Side-chain replacements in a minibinder against Pyramidobacter riboflavin synthase

Target sequence: MFTGLVEAVGTIVSVSRRGDVTVFRVGSPFAGELKRGESVAVSGVCTTVTECDGVSFAVELTGETMSVSRFSFVTAGERVNLERALPADGRLDGHFVAGHVDGTALVMSLRRGRHAAELWLNLPPELTRYVVRKGSLCVDGVSLTVAAVEGNACSAAVIPETLARTTLGTLAAGKRVNVETDLIARYVEKLMGLEAPRGSSEASGTLTREKLAQMGW

Starting binder sequence: SGLSAAELREDLKNIIVMILRANKVNVKTKKQARDTFFRLLPPYVEAMTEDQGLLLFEVFLDAIEEVQQ

Co-folded model of the target and the binder:
Amino acid sequence: MFTGLVEAVGTIVSVSRRGDVTVFRVGSPFAGELKRGESVAVSGVCTTVTECDGVSFAVELTGETMSVSRFSFVTAGERVNLERALPADGRLDGHFVAGHVDGTALVMSLRRGRHAAELWLNLPPELTRYVVRKGSLCVDGVSLTVAAVEGNACSAAVIPETLARTTLGTLAAGKRVNVETDLIARYVEKLMGLEAPRGSSEASGTLTREKLAQMGW
Amino acid sequence: SGLSAAELREDLKNIIVMILRANKVNVKTKKQARDTFFRLLPPYVEAMTEDQGLLLFEVFLDAIEEVQQ
Repeated sequence: MFTGLVEAVGTIVSVSRRGDVTVFRVGSPFAGELKRGESVAVSGVCTTVTECDGVSFAVELTGETMSVSRFSFVTAGERVNLERALPADGRLDGHFVAGHVDGTALVMSLRRGRHAAELWLNLPPELTRYVVRKGSLCVDGVSLTVAAVEGNACSAAVIPETLARTTLGTLAAGKRVNVETDLIARYVEKLMGLEAPRGSSEASGTLTREKLAQMGW
Repeated sequence: SGLSAAELREDLKNIIVMILRANKVNVKTKKQARDTFFRLLPPYVEAMTEDQGLLLFEVFLDAIEEVQQ
């Protein structure tokens, strides 16, 4: 399990194919702390460490993962966001991130404002339905809050710390990013389509503490 | 859909169980359950309709029961 709070920026050292998998070697500031079998999110892709040498680690991506992520286009020298899997006692400060990339988005713009940058993304239509204003979206492994949705485009505010500590500060129009939509939102939507309505006929809004208190909670 | 409502509900519950265990949740009262729900899942609740939020709260309660057994 991941949070979408990036720990470090790594660099792709090498990319090589071995049968049905592609092997990526990743330079990492925390590589000396890794062991084989540990899970690391690499720009939002959940990977398992197969080798490590104190300054880098190796991971293997399946053909399926390559086909849905931007890693089909990644070469040596490119930078990636890194997050180690959440420990059992870890805090979930972002949102739940599985590390199963749903697809890629096209960067339309990244414009710095006074207090934050505004990142605009064009999403595949099949993913846009799970992207809602004030909801969560994981972008290259970074948990962002969606500020606006317009057709197949969405925006998020990116604060200066996130720009400085992740690969998001280098995004420009035409770049591709990995995206993972909110899995909890997807399951709730599917369940609502299969189950009878819950029976709150008078409210059009969000669930509140006051509503639950009225229900005895 | 390829999954039944029961299977989807179980998958969602298991995700929430993982979140509850990661935060070492221990809830003893109904008020604590409500407060924990809004503390741990506010992005989801704020992005949802009331009915979606109620469904999520029901699954959250099932997950608390599992974790605390």

The site centered on the target helix running from Leu183 to Glu195, the loop around Phe96, and the C-terminal stretch from Leu207 to Trp217. Three helices of the 69-residue binder lay against it. All structures and binding effects came from computation rather than experiment. Below, replaced residues belong to the binder and their contact partners to the target.

Step 1 introduced R39K/P43K/Q52M. Arg39 had grazed Arg209, Pro43 had grazed Lys134, and Gln52 had rested against Val188 and Met192. The predicted binding verdict was favorable, and this design became the running best. Lys43 hydrogen-bonded to Thr145, Met52 added contact with Glu189, and binder Tyr44 gained a hydrogen bond to Asp182. The new bonds or methionine's better match to a nonpolar patch may have helped.

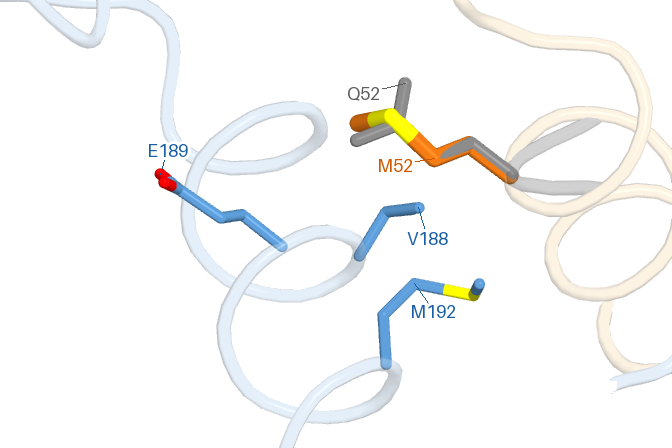
Q52M beside target Val188, Glu189 and Met192, with the old side chain gray, the new one orange and target residues blue. Only one of the repeated predictions is pictured each time, with dashes for its possible hydrogen bonds; the discussion ignores those that don't recur across predictions.

Step 2 tested L8D/R34K/Y44T/F57Y. Leu8 had contacted Tyr187, Lys190 and Leu191, and Tyr44 had met Asp182 and Ile184. Arg34 and Phe57 had both touched Leu212 and Trp217, with Arg34 also near the like-charged Arg209. With these replacements, binding would probably be unchanged, so the running best stood. Asp8 formed a salt bridge with Lys190 and Lys34 no longer crowded Arg209, but binder Arg9 lost a salt bridge to Glu195, possibly offsetting any benefit.

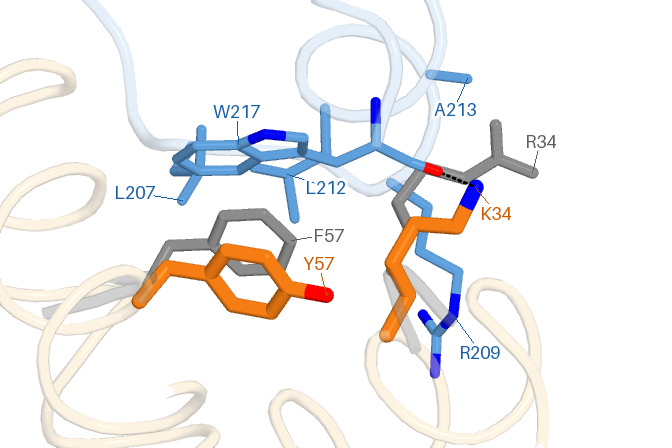
R34K/F57Y with target Arg209, Leu212 and Trp217.

Step 3 made A5G/F37Y/E58L. Ala5 had touched Leu194, Phe37 had skimmed Leu207 and Leu212, and Glu58 had paired with Arg198. Against the running best, the computed outcome was a wash, and nothing was retained. Gly5 made only faint contact, Tyr37 stayed peripheral, and Leu58 had no steady partner, suggesting that the Arg198 salt bridge was dispensable.

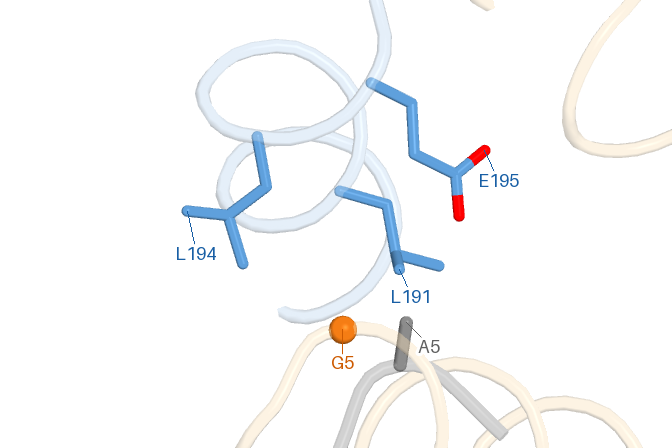
A5G with target Leu191, Leu194 and Glu195.

Step 4 applied R21Q/A33F/F38L/D51S. Arg21 and Asp51 had been marginal, Ala33 had touched Trp217, and Phe38 had spanned Leu207, Thr208, Arg209 and Leu212. The modelled verdict on binding was neutral, leaving the running best in place. Phe33 still met only Trp217, while Leu38 kept Arg209 and Leu212, which was apparently sufficient.

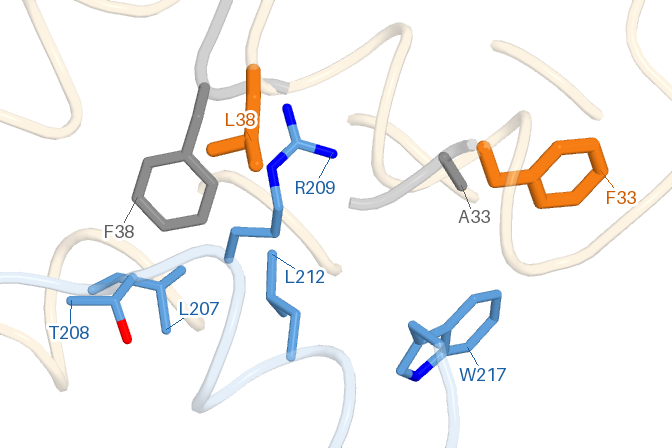
F38L/A33F with target Leu207, Arg209, Leu212 and Trp217.

Step 5 examined A47L/D51F/G53Y/L54I. Ala47, Asp51 and Gly53 had lain near Val132, Met192 and Leu207, respectively, and Leu54 had contacted Leu207 and Met215. Binding would probably be compromised, and the set was dropped. Leu47 reached Val132, Phe51 reached Met192, and Tyr53 covered Thr206 and Leu207, but Ile54 and binder Val45 lost Leu207. The added bulk may have disturbed the existing fit.

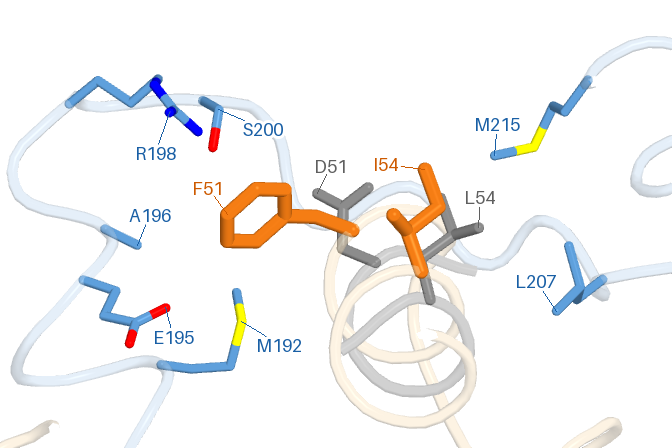
D51F/L54I with target Met192, Leu207 and Met215.

Step 6 introduced D11N/A33L/M52W. Asp11 had hydrogen-bonded to Tyr187, Ala33 had touched Trp217, and Met52 had covered Val188, Glu189 and Met192. The predicted outcome relative to the running best was a loss, and the design was discarded. Asn11 lacked the hydrogen bond, the larger Leu33 and Trp52 found no new partners, and binder Glu50 lost its salt bridge to Lys211. No single cause could be isolated.

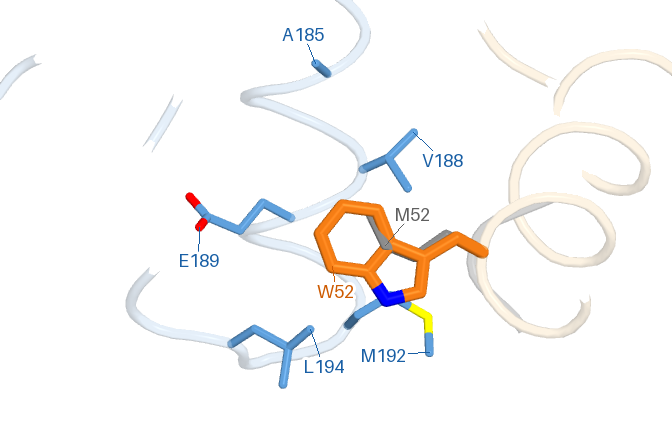
M52W with target Val188, Glu189 and Met192.

Step 7 combined A5S/L8D/D51E. Ala5 had met Leu194, Leu8 had lain against Tyr187, Lys190 and Leu191, and Asp51 had brushed Met192. The computed binding verdict was neutral, so the running best remained. Asp8 again paired with Lys190, while Ser5 left Leu194 and binder Arg9 and Glu50 lost their salt bridges. These effects may have cancelled.

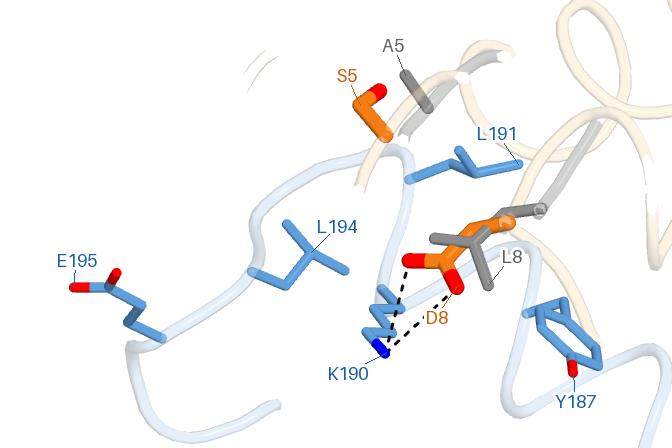
L8D/A5S with target Tyr187, Lys190, Leu191 and Leu194.

Step 8 tested L12F/A22Y/E50G/G53K. Leu12 had contacted Ile184 and Tyr187, Ala22 had skirted the loop around Ala88, and Gly53 had grazed Leu207. Glu50 had touched Leu207 and paired with Lys211. Binding would probably be weakened, and none was kept. Phe12 extended to Val188 and Leu191, Tyr22 spread over Met1 and the loop, and Lys53 met Leu207, but Gly50 kept only a backbone hydrogen bond to Gly205. Losing the glutamate, or crowding by the new rings, may have outweighed the added contacts.

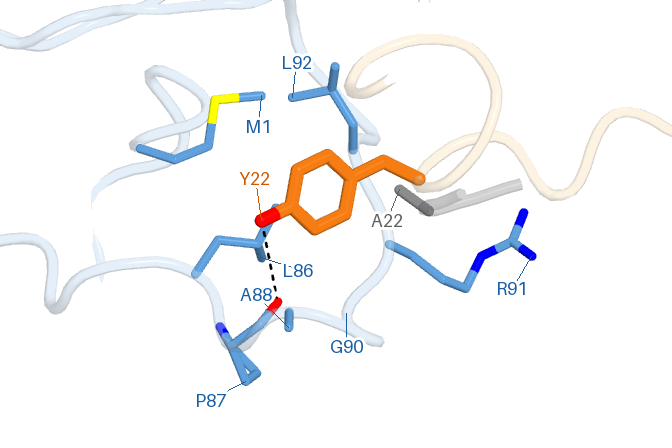
A22Y with target Met1, Leu86, Pro87, Ala88 and Leu92.

Step 9 made A5S/L8D/L55A. Ala5 had touched Leu194, Leu8 had met Tyr187, Lys190 and Leu191, and Leu55 had rested on Leu191, Met192 and Arg198. The modelled result against the running best was a loss, so the set was rejected. Ala55 only brushed Met192, and Asp8 had neither its salt bridge nor Leu191. Because A5S/L8D had been tolerated in step 7, removing leucine's nonpolar bulk at position 55 was the likeliest cause.

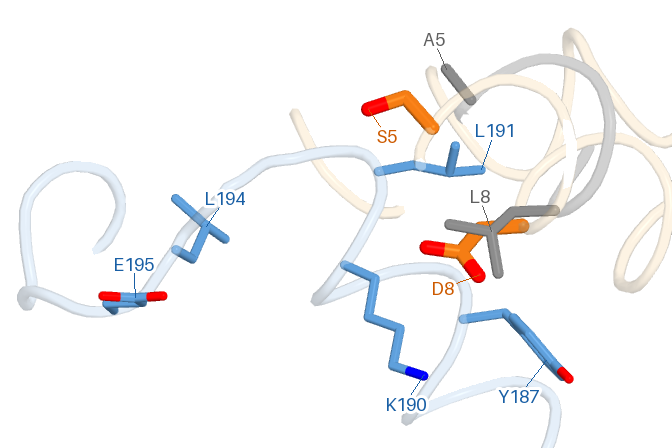
L8D/A5S with target Tyr187, Lys190 and Leu191.

Step 10 applied L8R/R34Q/D35N/L55F. Leu8 had adjoined Lys190, Arg34 had contacted Leu212 and hydrogen-bonded to the Trp217 backbone, Asp35 had paired with Arg209, and Leu55 had covered Leu191 and Met192. The predicted verdict on binding was strongly unfavorable, and the running best stood. Arg8 placed a positive charge beside Lys190, Gln34 lost Leu212 and Trp217, and Asn35 reduced the salt bridge to a hydrogen bond, while Phe55 kept Leu191 and Met192. Repulsion and a looser hold on the target's C-terminus plausibly combined.

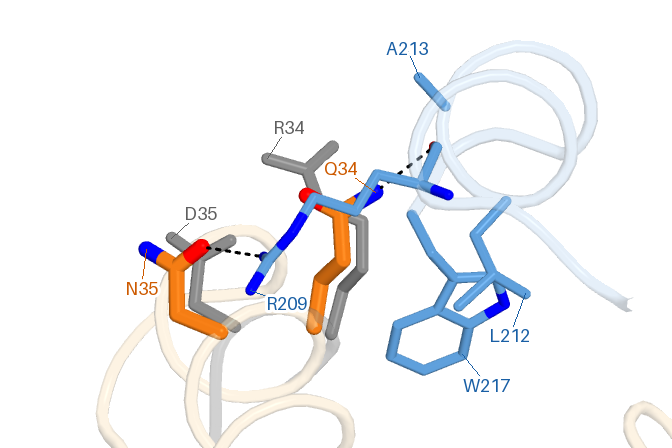
R34Q/D35N with target Arg209, Leu212 and Trp217.

Step 11 examined L8D/D11E/Y44T/A47G. Leu8 had adjoined Lys190, Asp11 and Tyr44 had hydrogen-bonded to Tyr187 and Asp182, respectively, and Ala47 had skimmed Val132, Arg133 and Gly135. Binding would probably be improved, and all four entered the running best. Asp8 paired with Lys190, Thr44 kept the Asp182 bond, and Glu11 touched Tyr187 without a hydrogen bond. Smaller residues at 44 and 47 may have eased the fit, although L8D/Y44T had brought no gain among the replacements of step 2.

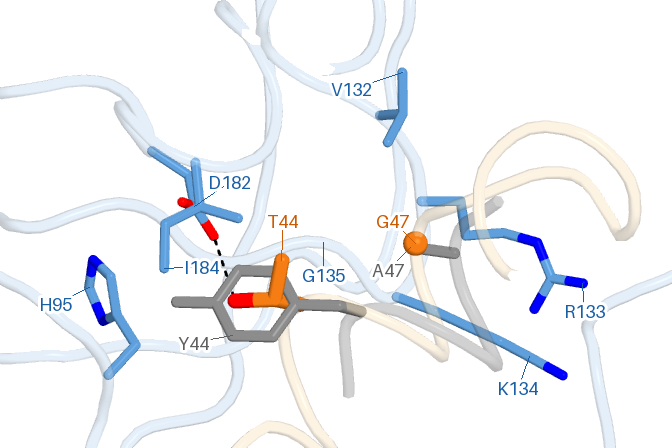
Y44T/A47G with target Val132, Lys134, Asp182 and Ile184.

Step 12 introduced A22E/D51E/F57Y. Ala22 had grazed Met1 and Ala88, Asp51 had grazed Met192, and Phe57 had contacted Leu212 and Trp217. Compared with the new running best, the computed outcome was a wash, and the set was not adopted. Glu22 hydrogen-bonded to the Met1 backbone, Glu51 settled against Met192, and Tyr57 kept both partners. Binder Lys31 and Ala33 lost contact with Trp217, perhaps balancing these additions.

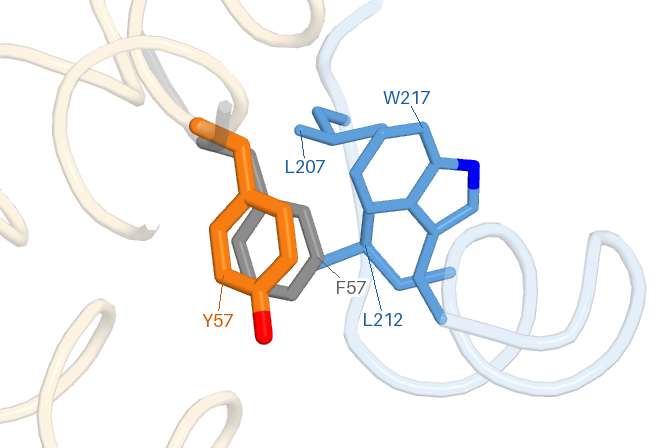
F57Y with target Leu207, Leu212 and Trp217.

Step 13 combined A22E/P42G/L54I. Ala22 had lain near Met1, Pro42 had lacked a steady partner, and Leu54 had touched Leu207 and Met215. The modelled binding verdict was favorable, making this the running best. Glu22 rested against Met1, Ile54 kept both partners, and Gly42 made no steady contact. Binder Phe37 gained Leu207, and binder Thr44 gained Ala185. Removing the proline may have let the second helix settle, but the contacts did not establish this.

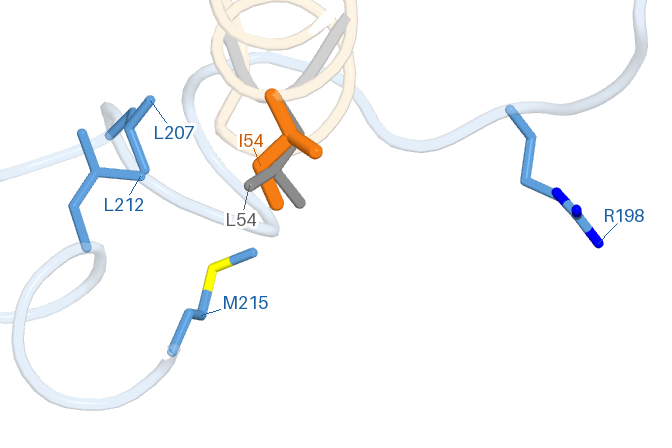
L54I with target Leu207, Leu212 and Met215.

Step 14 tested S1G/A5S/D62E. Of the old residues, only Ala5 had a steady partner, Leu194. Binding would probably be unaffected, and the running best was retained. Ser5 merely brushed Leu191 and the other two stayed clear of the target, consistent with peripheral roles.

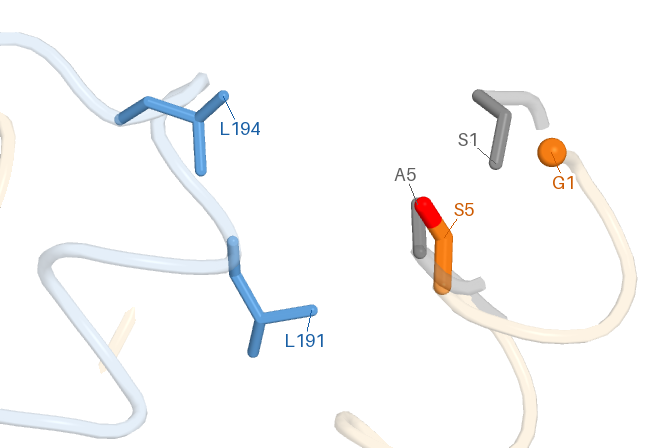
A5S/S1G with target Leu191 and Leu194.

Step 15 made E22V/T44I/G47E. Glu22 had touched Met1, Thr44 had hydrogen-bonded to Asp182, and Gly47 had lain lightly along Val132 to Gly135. The predicted outcome against the running best was a large loss, and the design was discarded. Val22 still met Met1, but Ile44 could not form the hydrogen bond, and Glu47 brought a negative charge close to Asp182. Replacing that carboxylate's partner while adding a repelling neighbor was the likely cause.

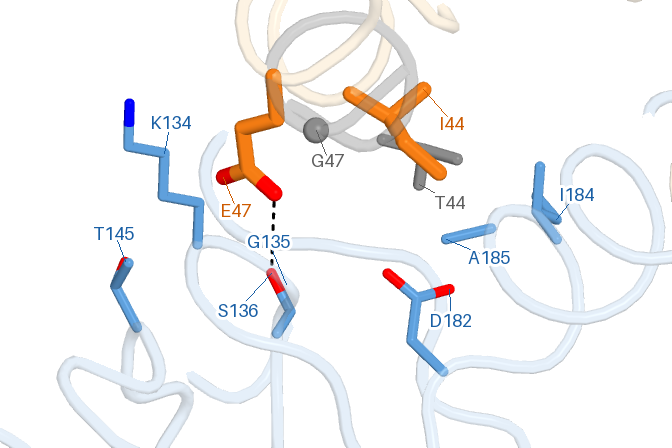
T44I/G47E with target Lys134, Asp182, Ile184 and Ala185.

The overall best was the step 13 design, which carried the replacements of steps 1, 11 and 13. It had a confidently modelled interface and was predicted to bind far better than the start.

Final binder sequence: SGLSAAEDREELKNIIVMILRENKVNVKTKKQARDTFFKLLGKTVEGMTEDMGILLFEVFLDAIEEVQQ

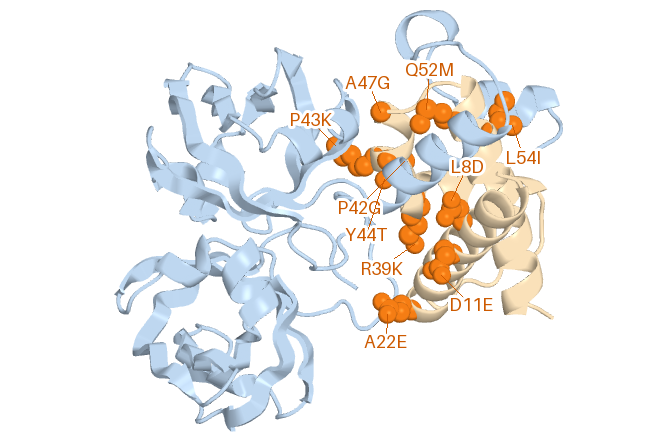
The final complex, with the target pale blue, the binder pale orange and side chains differing from the start as orange spheres.

The predictions favored nonpolar side chains along the target's Ile184 to Met192 helix face and Phe96, supplied by binder Leu12, Ile15, Ile19, Met52, Leu55 and Leu56. Binder Phe38, Ile54 and Phe57 similarly covered target Leu207, Leu212, Met215 and Trp217. Favored polar features were acids at binder positions 8, 35 and 50, facing target Lys190, Arg209 and Lys211, a long basic residue at 34 reaching Trp217, and a hydroxyl at 44 for Asp182, with a small residue at 47. Since replacements always came in groups, these preferences remain inferences. The predictions argued against a positive charge beside target Lys190, an acid beside Asp182, trimming binder positions 50 or 55, and adding bulk merely to multiply contacts.